The target was a MoaF-like domain-containing protein from the Terrabacteria group.

Target sequence: MVRLSNTLPDQLHQLHENSLPGKSLLYDFGEGARYRLTFVDDTNLDVTVVEDSFFAPGTVNHCTVEITQLRDSLVMITWEEKESSNTVVNVDDFSSHVSYTNITTMSSGQFWRLKGTITEE

Starting minibinder sequence: QSDKVWVEKAEAFLKKMEEKGLEKTDAYQELKANAELAKKNGGKNKRFFFLIFAIVAEYRRLQ

Predicted structure:
Amino acid sequence: MVRLSNTLPDQLHQLHENSLPGKSLLYDFGEGARYRLTFVDDTNLDVTVVEDSFFAPGTVNHCTVEITQLRDSLVMITWEEKESSNTVVNVDDFSSHVSYTNITTMSSGQFWRLKGTITEE
Amino acid sequence: QSDKVWVEKAEAFLKKMEEKGLEKTDAYQELKANAELAKKNGGKNKRFFFLIFAIVAEYRRLQ
């Protein structure tokens, strides 16, 4: 039996993907590694250092990305850092506030796994 | 300025790893490669911050 909804939640079905442009979220990986991710639009992501061991607060890395909605409040963000020859797969769960960041360094074959928390600022 | 500062901090970190005999670890080798690339470009390379943090996290795990 199929039931049609009386309410069409247009904003809700797009919330996690369509609510990202213009939004900044704080990603905290522990050990003094905190970054602000600003979703400039659906392909442009700015990563700003809030705190880390090497870069001054306010340092920005501009990334061209692909954002893929996997389900409600769950996105996969993929990109390549060509200058350092790294690939990135981020799986970000906004409902549980967890980010899984997976990095492959192509020149050495090294694989790095990070887990962090996501909060609104 | 931030590019030059991070390279200097990376080189200091590499020296610390050398003092602990960690030259053959993946963390050491990757940090060294990234620092050398940045120096070759006059310190102007922007490095992927998550990679650099992953290297530091691995170093701390080896402590």
């Amino acid at each position: 039996m199929v039931r049609l909804s009386n309410t069409l939640p247009d904003q809700l079905h797009q919330l996690h993907e369509n609510s990202l442009p213009g939004k900044s979220l704080l990603y905290d990986f522990g050990e003094g590694a905190r970054y602000r991710l600003t979703f400039v639009d659906d392909t442009n992501l700015d990563v700003t250092v809030v705190e880390d061991s090497f870069f001054a607060p306010g340092t920005v890395n501009h990334c061209t990305v692909e954002i893929t909605q996997l389900r409600d409040s769950l996105v996969m963000i993929t990109w390549e850092e060509k200058e350092s020859s790294n690939t990135v797969v981020n799986v970000d769960d906004f409902s549980s506030h967890v980010s899984y960041t997976n990095i492959t360094t192509m020149s050495s074959g090294q694989f790095w796994r990070l887990k962090g928390t996501i909060t609104e600022e | 300025q931030s590019d030059k500062v991070w390279v200097e901090k990376a080189e200091a970190f590499l020296k610390k790893m050398e003092e602990k005999g960690l030259e053959k670890t993946d963390a050491y080798q990757e940090l060294k490669a990234n620092a050398e690339l940045a120096k070759k470009n006059g310190g102007k390379n922007k490095r992927f911050f998550f990679l650099i943090f992953a290297i530091v996290a691995e170093y701390r795990r080896l402590q």

All structures and binding outcomes here were computed, and none was measured in an assay.

Round 1 tested F48N+F49R. Next to the starting design, which served as the first reference, this variant was predicted to bind worse. The binder's loop residue F48 had rested against target W79, E81, V88 and I103, while F49, in helix 3, lay on a patch including target Y35, V47, V49 and F55. The variant could not be placed reliably. Polar side chains probably suited these largely hydrophobic surfaces poorly, though neither change was tested alone.

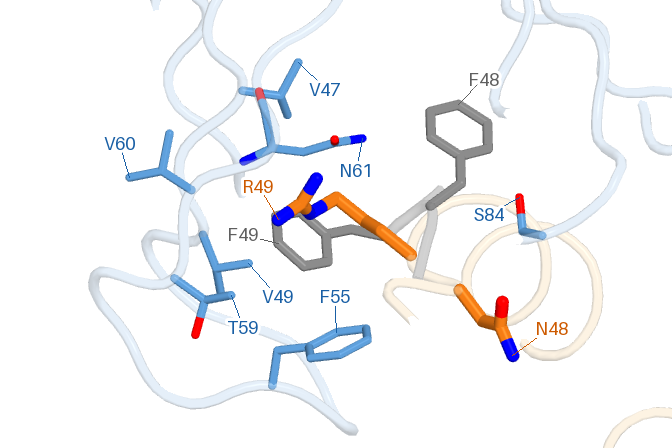
F48N+F49R is shown with old side chains in gray, new ones in orange, and target V47, V49, F55, T59, V60, N61 and S84 in blue. Dashes in these pictures mark polar contacts in a single prediction; only those that persist from model to model count as bonds in the text.

In round 2, L31P+F48I was predicted to hurt binding badly. The binder's L31, in helix 2, had only grazed target F54, and the variant had no dependable docked position. Proline may have disrupted the helix, or isoleucine may have been a poor substitute for the broad ring of F48.

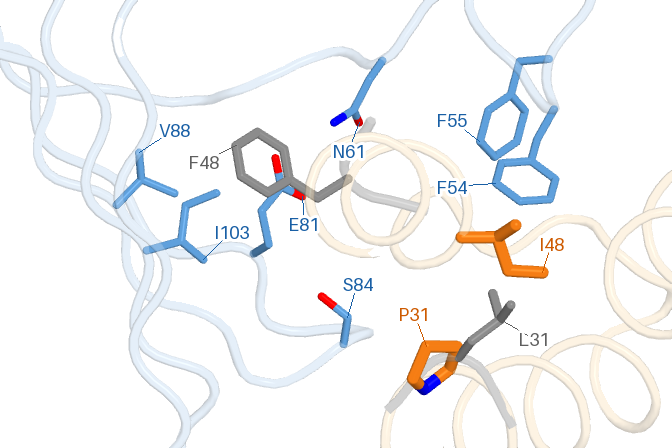
L31P+F48I is laid onto the earlier pose, near target F54, F55, E81, V88 and I103.

Round 3 set I52Y against the reference, and predicted binding was far better. In helix 3, tyrosine met the same target loop residues as isoleucine had, F54 and F55, but its ring plausibly fitted that aromatic pair more fully. Elsewhere, binder K46 gained contact with target S84, and binder F48 with target N86. This variant became the reference.

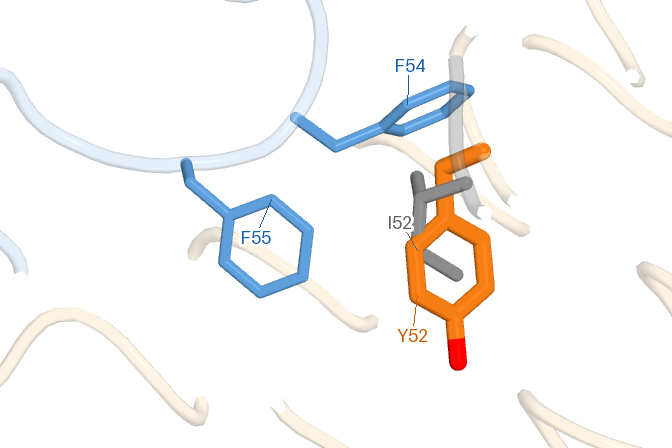
I52Y is shown beside target F54 and F55.

In round 4, the F53A variant was predicted to bind far worse than the reference. In the starting design, this helix 3 ring had covered target F29, E31, A33 and L114. With only a methyl group left, no trustworthy complex emerged, suggesting that this version of the binder relied on the ring.

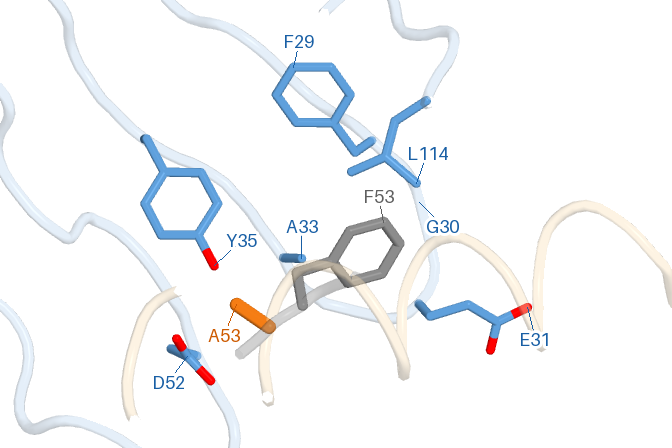
F53A is shown with target F29, E31, A33, Y35 and L114.

The round 5 changes, N45A+K46P, were predicted to help binding. Both lay in the binder loop before helix 3. Alanine touched target F55 more lightly than asparagine had, and proline kept lysine's contacts with target E83 and S84. Binder D26 gained a backbone hydrogen bond to target Q110 and contact with W112, while binder E30 lost its hydrogen bond to target S108 and binder F48 left target W79. Proline may have stiffened the loop in a useful shape, but the credit belonged to the pair, and both were carried forward.

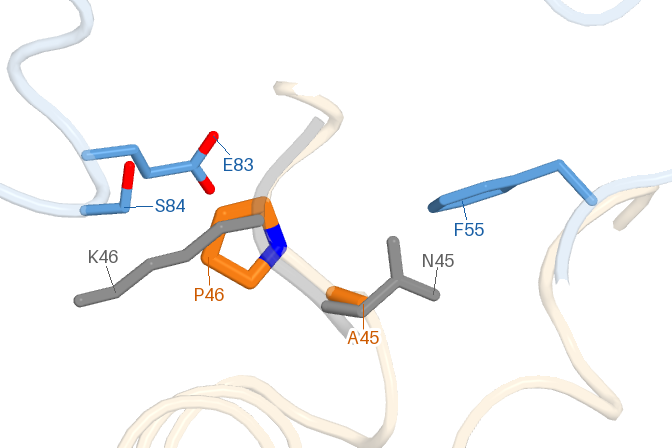
N45A+K46P is shown near target F55, E83 and S84.

Round 6 compared F53A+V56P with the reference, and the prediction was worse. Binder position 53 exchanged target F29, A33 and L114 for Y35, and position 56 lost its hold on target F54. The backbone hydrogen bond from binder D26 to target Q110 also disappeared. Proline, which cannot donate a backbone hydrogen bond, may have distorted helix 3, although its effect was not isolated.

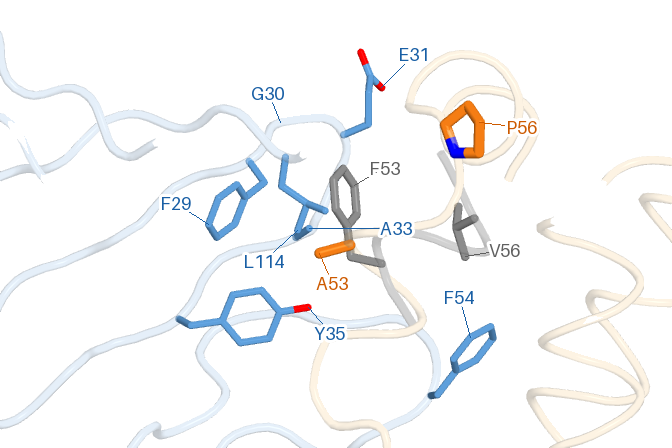
F53A+V56P is shown with target F29, A33, Y35, F54 and L114.

In round 7, the A27G variant was predicted to bind about as well as the reference, which stayed in place. Either residue at this helix 2 position only skimmed target W112, so the methyl group probably contributed little. Elsewhere, binder A45 gained contact with target F55 as binder L31 lost target F54.

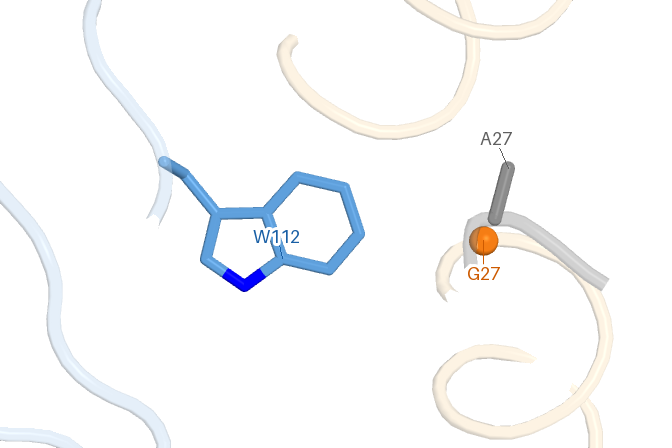
A27G is shown beside target W112.

The A54M change in round 8 was predicted to hurt binding. The small helix 3 alanine had sat against target W112 and L114. Methionine kept both and also reached target R113, but binder D26 lost contact with W112. The longer side chain may have crowded a place where the helix lay close to the target's strands, so touching more residues was no guarantee of a better fit.

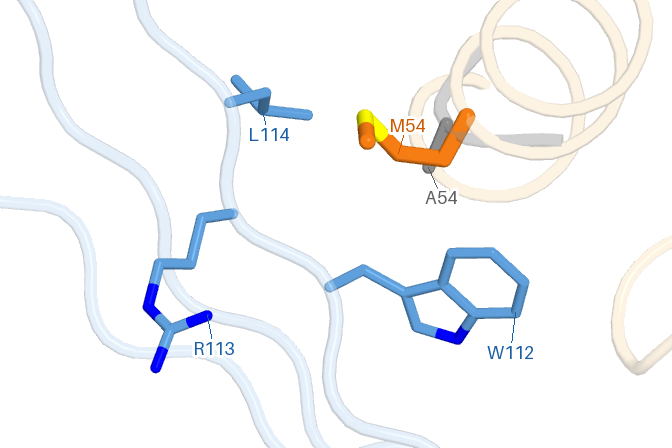
A54M is shown against target W112, R113 and L114.

Round 9 put E30A+F53A against the reference, and predicted binding was better. In helix 2, A30 kept target W112 but gave up T105, while binder A53 only brushed target A33, Y35 and L114. Meanwhile, binder F50 gained target L37 and W79, and binder A45 gained target F55. Trimming both side chains may have let the binder settle differently. Since F53A had fared badly alone in an earlier background, its effect apparently depended on the surrounding sequence, and E30A was never tested separately. The double variant became the reference.

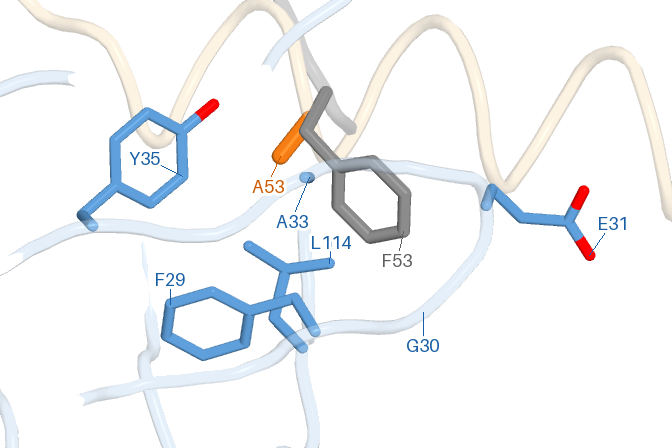
F53A is shown near target F29, G30, E31, A33, Y35 and L114.

In round 10, the K9I+L37S variant was predicted to bind far worse than the reference. Binder K9, in helix 1, had leaned on target F54, whereas L37, in helix 2, scarcely reached target E83 and S84. The variant's placement was too uncertain to interpret. Isoleucine may have lacked lysine's reach, or replacing leucine with a small polar residue may have loosened the binder's own fold.

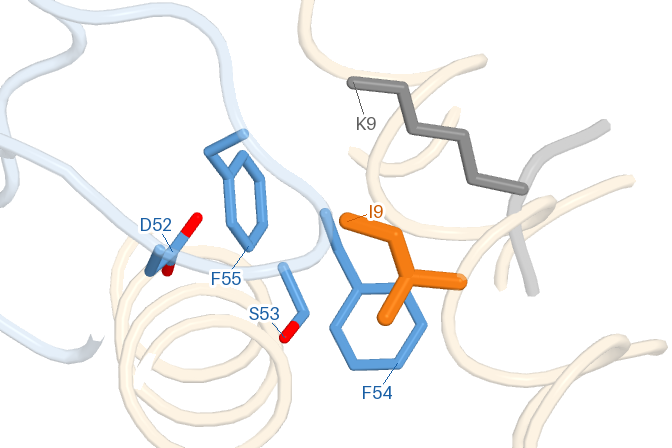
K9I is laid onto the earlier pose, beside target D52, S53, F54 and F55.

The round 11 changes, W6F+E58H, were predicted to be neutral for binding and were not kept. In helix 1, phenylalanine preserved tryptophan's contacts with target F54 and F55, suggesting that a smaller ring sufficed. In helix 3, histidine met target W112 more fully than glutamate had. Target F55 also gained binder D3 and lost binder R47, with no evident net benefit.

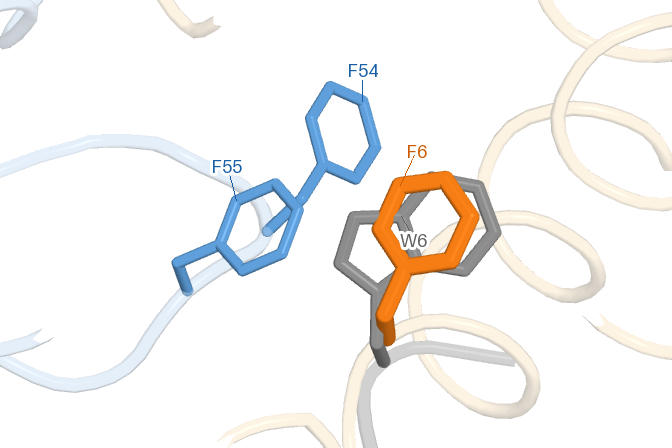
W6F is shown with target F54 and F55.

Round 12 weighed F50L against the reference, and the predictions were about equal. From helix 3, leucine retained target F29, Y35 and T101, gave up L37 and W79, and picked up L114. This hydrophobic patch seemed to accept an aliphatic side chain as readily as a ring. The reference kept F50.

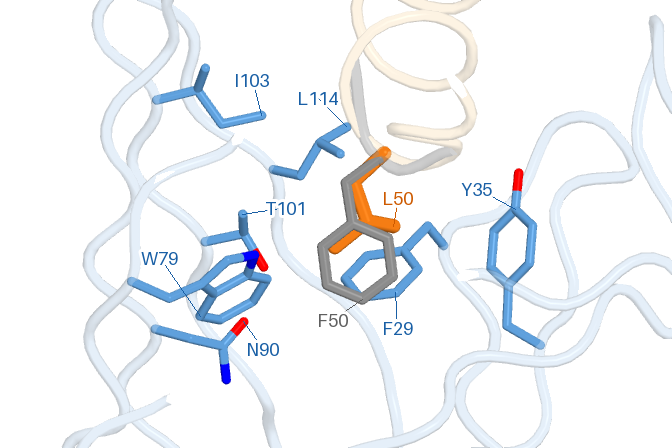
F50L is shown among target F29, Y35, W79, T101 and L114.

In round 13, the K9E+A30S variant was predicted to bind worse than the reference. Glutamate at binder position 9 hardly reached target F54, on which lysine had rested. Serine at position 30 still met target W112, and binder F50 gained target V47. Lysine's long chain and positive charge can both suit an aromatic ring, which might explain the decline, but the added hydroxyl beside W112 could also have contributed.

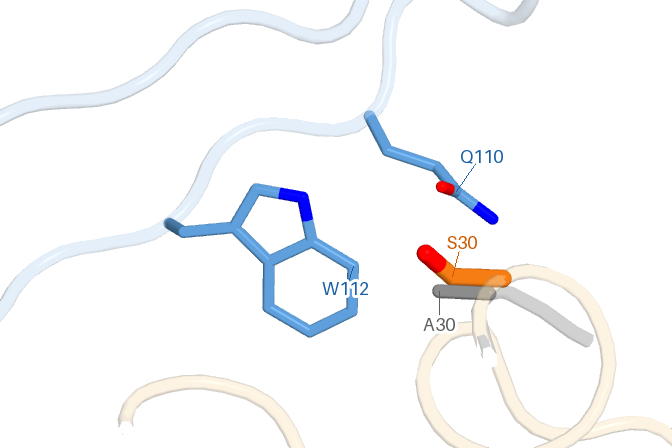
A30S is shown near target Q110 and W112.

The F49V change in round 14 was predicted to be neutral for binding and was not adopted. Valine kept target Y35 and F55 but lost V47, V49, T59, V60 and N61, and binder R47 lost its hydrogen bond to the backbone of target V60. A new backbone hydrogen bond between the valine and target Y35 may have compensated, though the contacts did not fully explain why so much packing was dispensable.

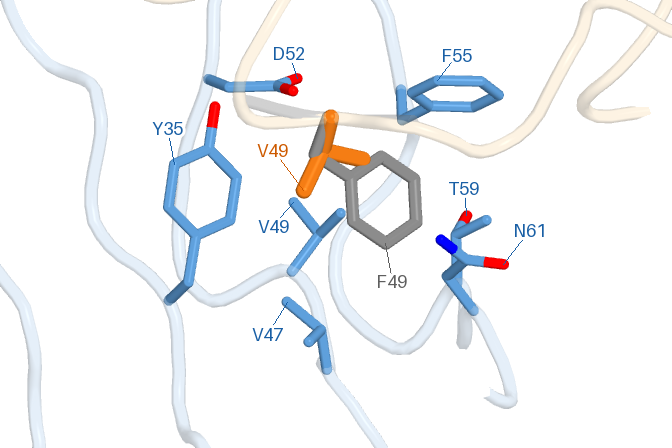
F49V is shown with target Y35, V47, V49, F55, T59 and N61.

Round 15 compared A45L with the reference, and predicted binding was much the same. Leucine in this binder loop lay against target F55, as alanine had. Binder W6 also reached target A56 and T59, and binder A10 met target F54. The extra bulk seemed to be tolerated without adding anything useful, so alanine stayed.

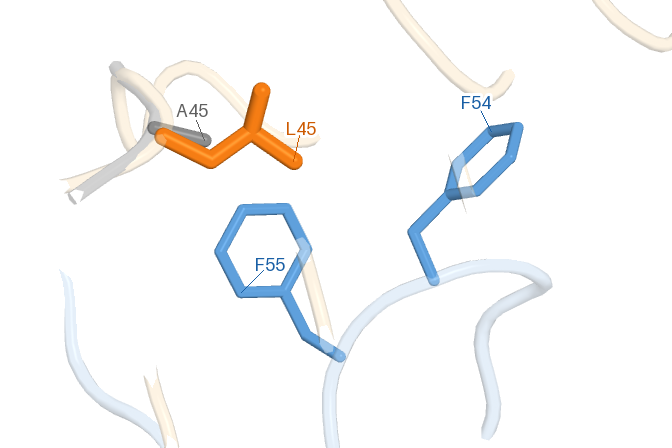
A45L is shown beside target F54 and F55.

In round 16, the R47S+R60M variant was predicted to bind about as well as the reference. In the binder loop, serine lost arginine's contacts with target F55 and T59 and its hydrogen bond to the V60 backbone. It kept a backbone hydrogen bond to target N61 and added one to E83. In helix 3, methionine still touched target E31 but could not form arginine's salt bridge. That bridge may have been worth little, or the changes may have offset each other. Neither was kept.

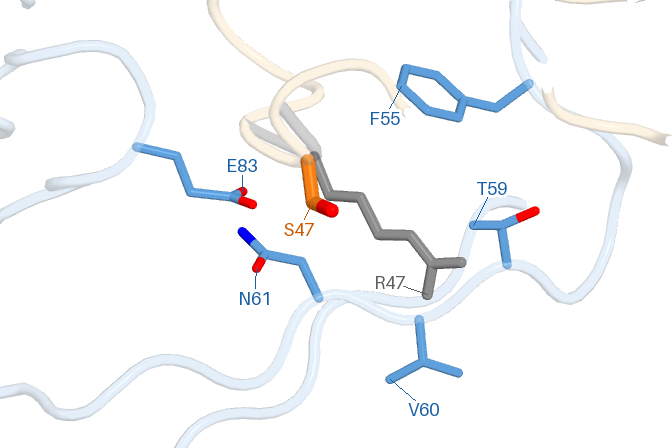
R47S is shown with target F55, T59, V60, N61 and E83.

The round 17 changes, W6F+N34P, were predicted to leave binding about the same and were set aside. Phenylalanine again covered target F54 and F55. Binder N34 had only a faint contact with target S84, and proline made no lasting one. Binder R47 lost target F55, and binder I55 lost target W112. The contacts did not explain why helix 2 tolerated proline here.

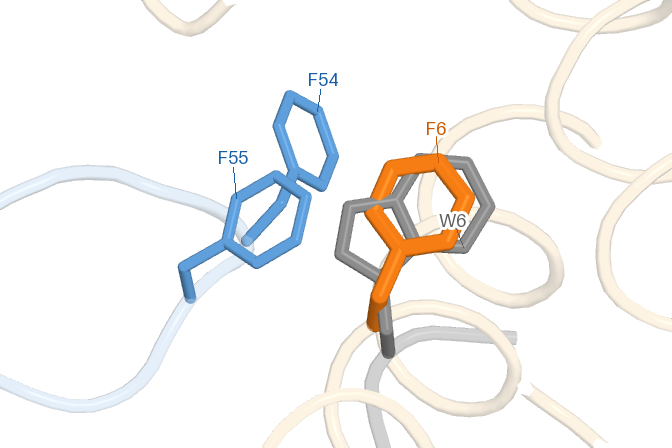
W6F is shown next to target F54 and F55.

Round 18 set L31M+A57S against the reference, and the prediction was equivalent. Methionine in helix 2 took over leucine's contact with target F54, while serine in helix 3, like alanine, only grazed target L114. One hydrophobic chain had replaced another and a marginal position had stayed small, which probably left the interface much as it was. The reference was retained.

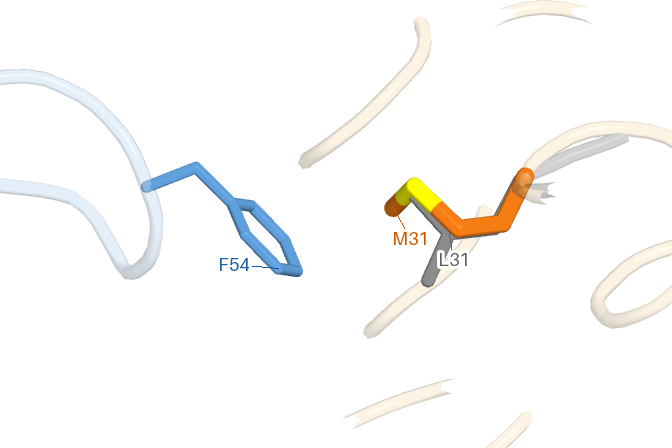
L31M is shown beside target F54.

The best design overall was the round 9 variant, which carried E30A+N45A+K46P+I52Y+F53A and was predicted to bind far better than the start.

Final sequence: QSDKVWVEKAEAFLKKMEEKGLEKTDAYQALKANAELAKKNGGKAPRFFFLYAAIVAEYRRLQ

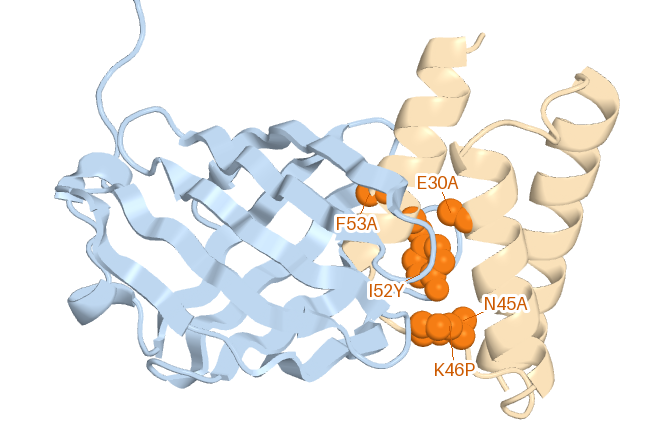
The whole final complex is shown with the target in pale blue, the binder in pale orange, and side chains that differ from the start as orange spheres.

The predictions favored a binder that surrounded the target's F54 and F55 with rings and long side chains. Tyrosine at binder position 52 was the clearest single gain, with W6, K9, F13, L31 and V56 completing that patch. Position 6 accepted either tryptophan or phenylalanine, whereas both paired changes that removed K9 fared worse. Over the target's strands, the predictions favored hydrophobic residues at binder positions 48 to 50, although valine sufficed at 49 and leucine at 50. Just before them, alanine and proline together suited loop positions 45 and 46.

Around target W112, the preferred design placed small alanines at binder positions 30 and 54, alongside D26, L51 and I55. Alanine at 53 was favored only together with A30, in a design that already had the altered loop. The changes to avoid, by these predictions, were a polar pair at 48 and 49, methionine's bulk at 54, and removal of the ring at 53 without those accompanying changes. Helical prolines at 31 and 56 were also suspect, though each was tried only alongside another change.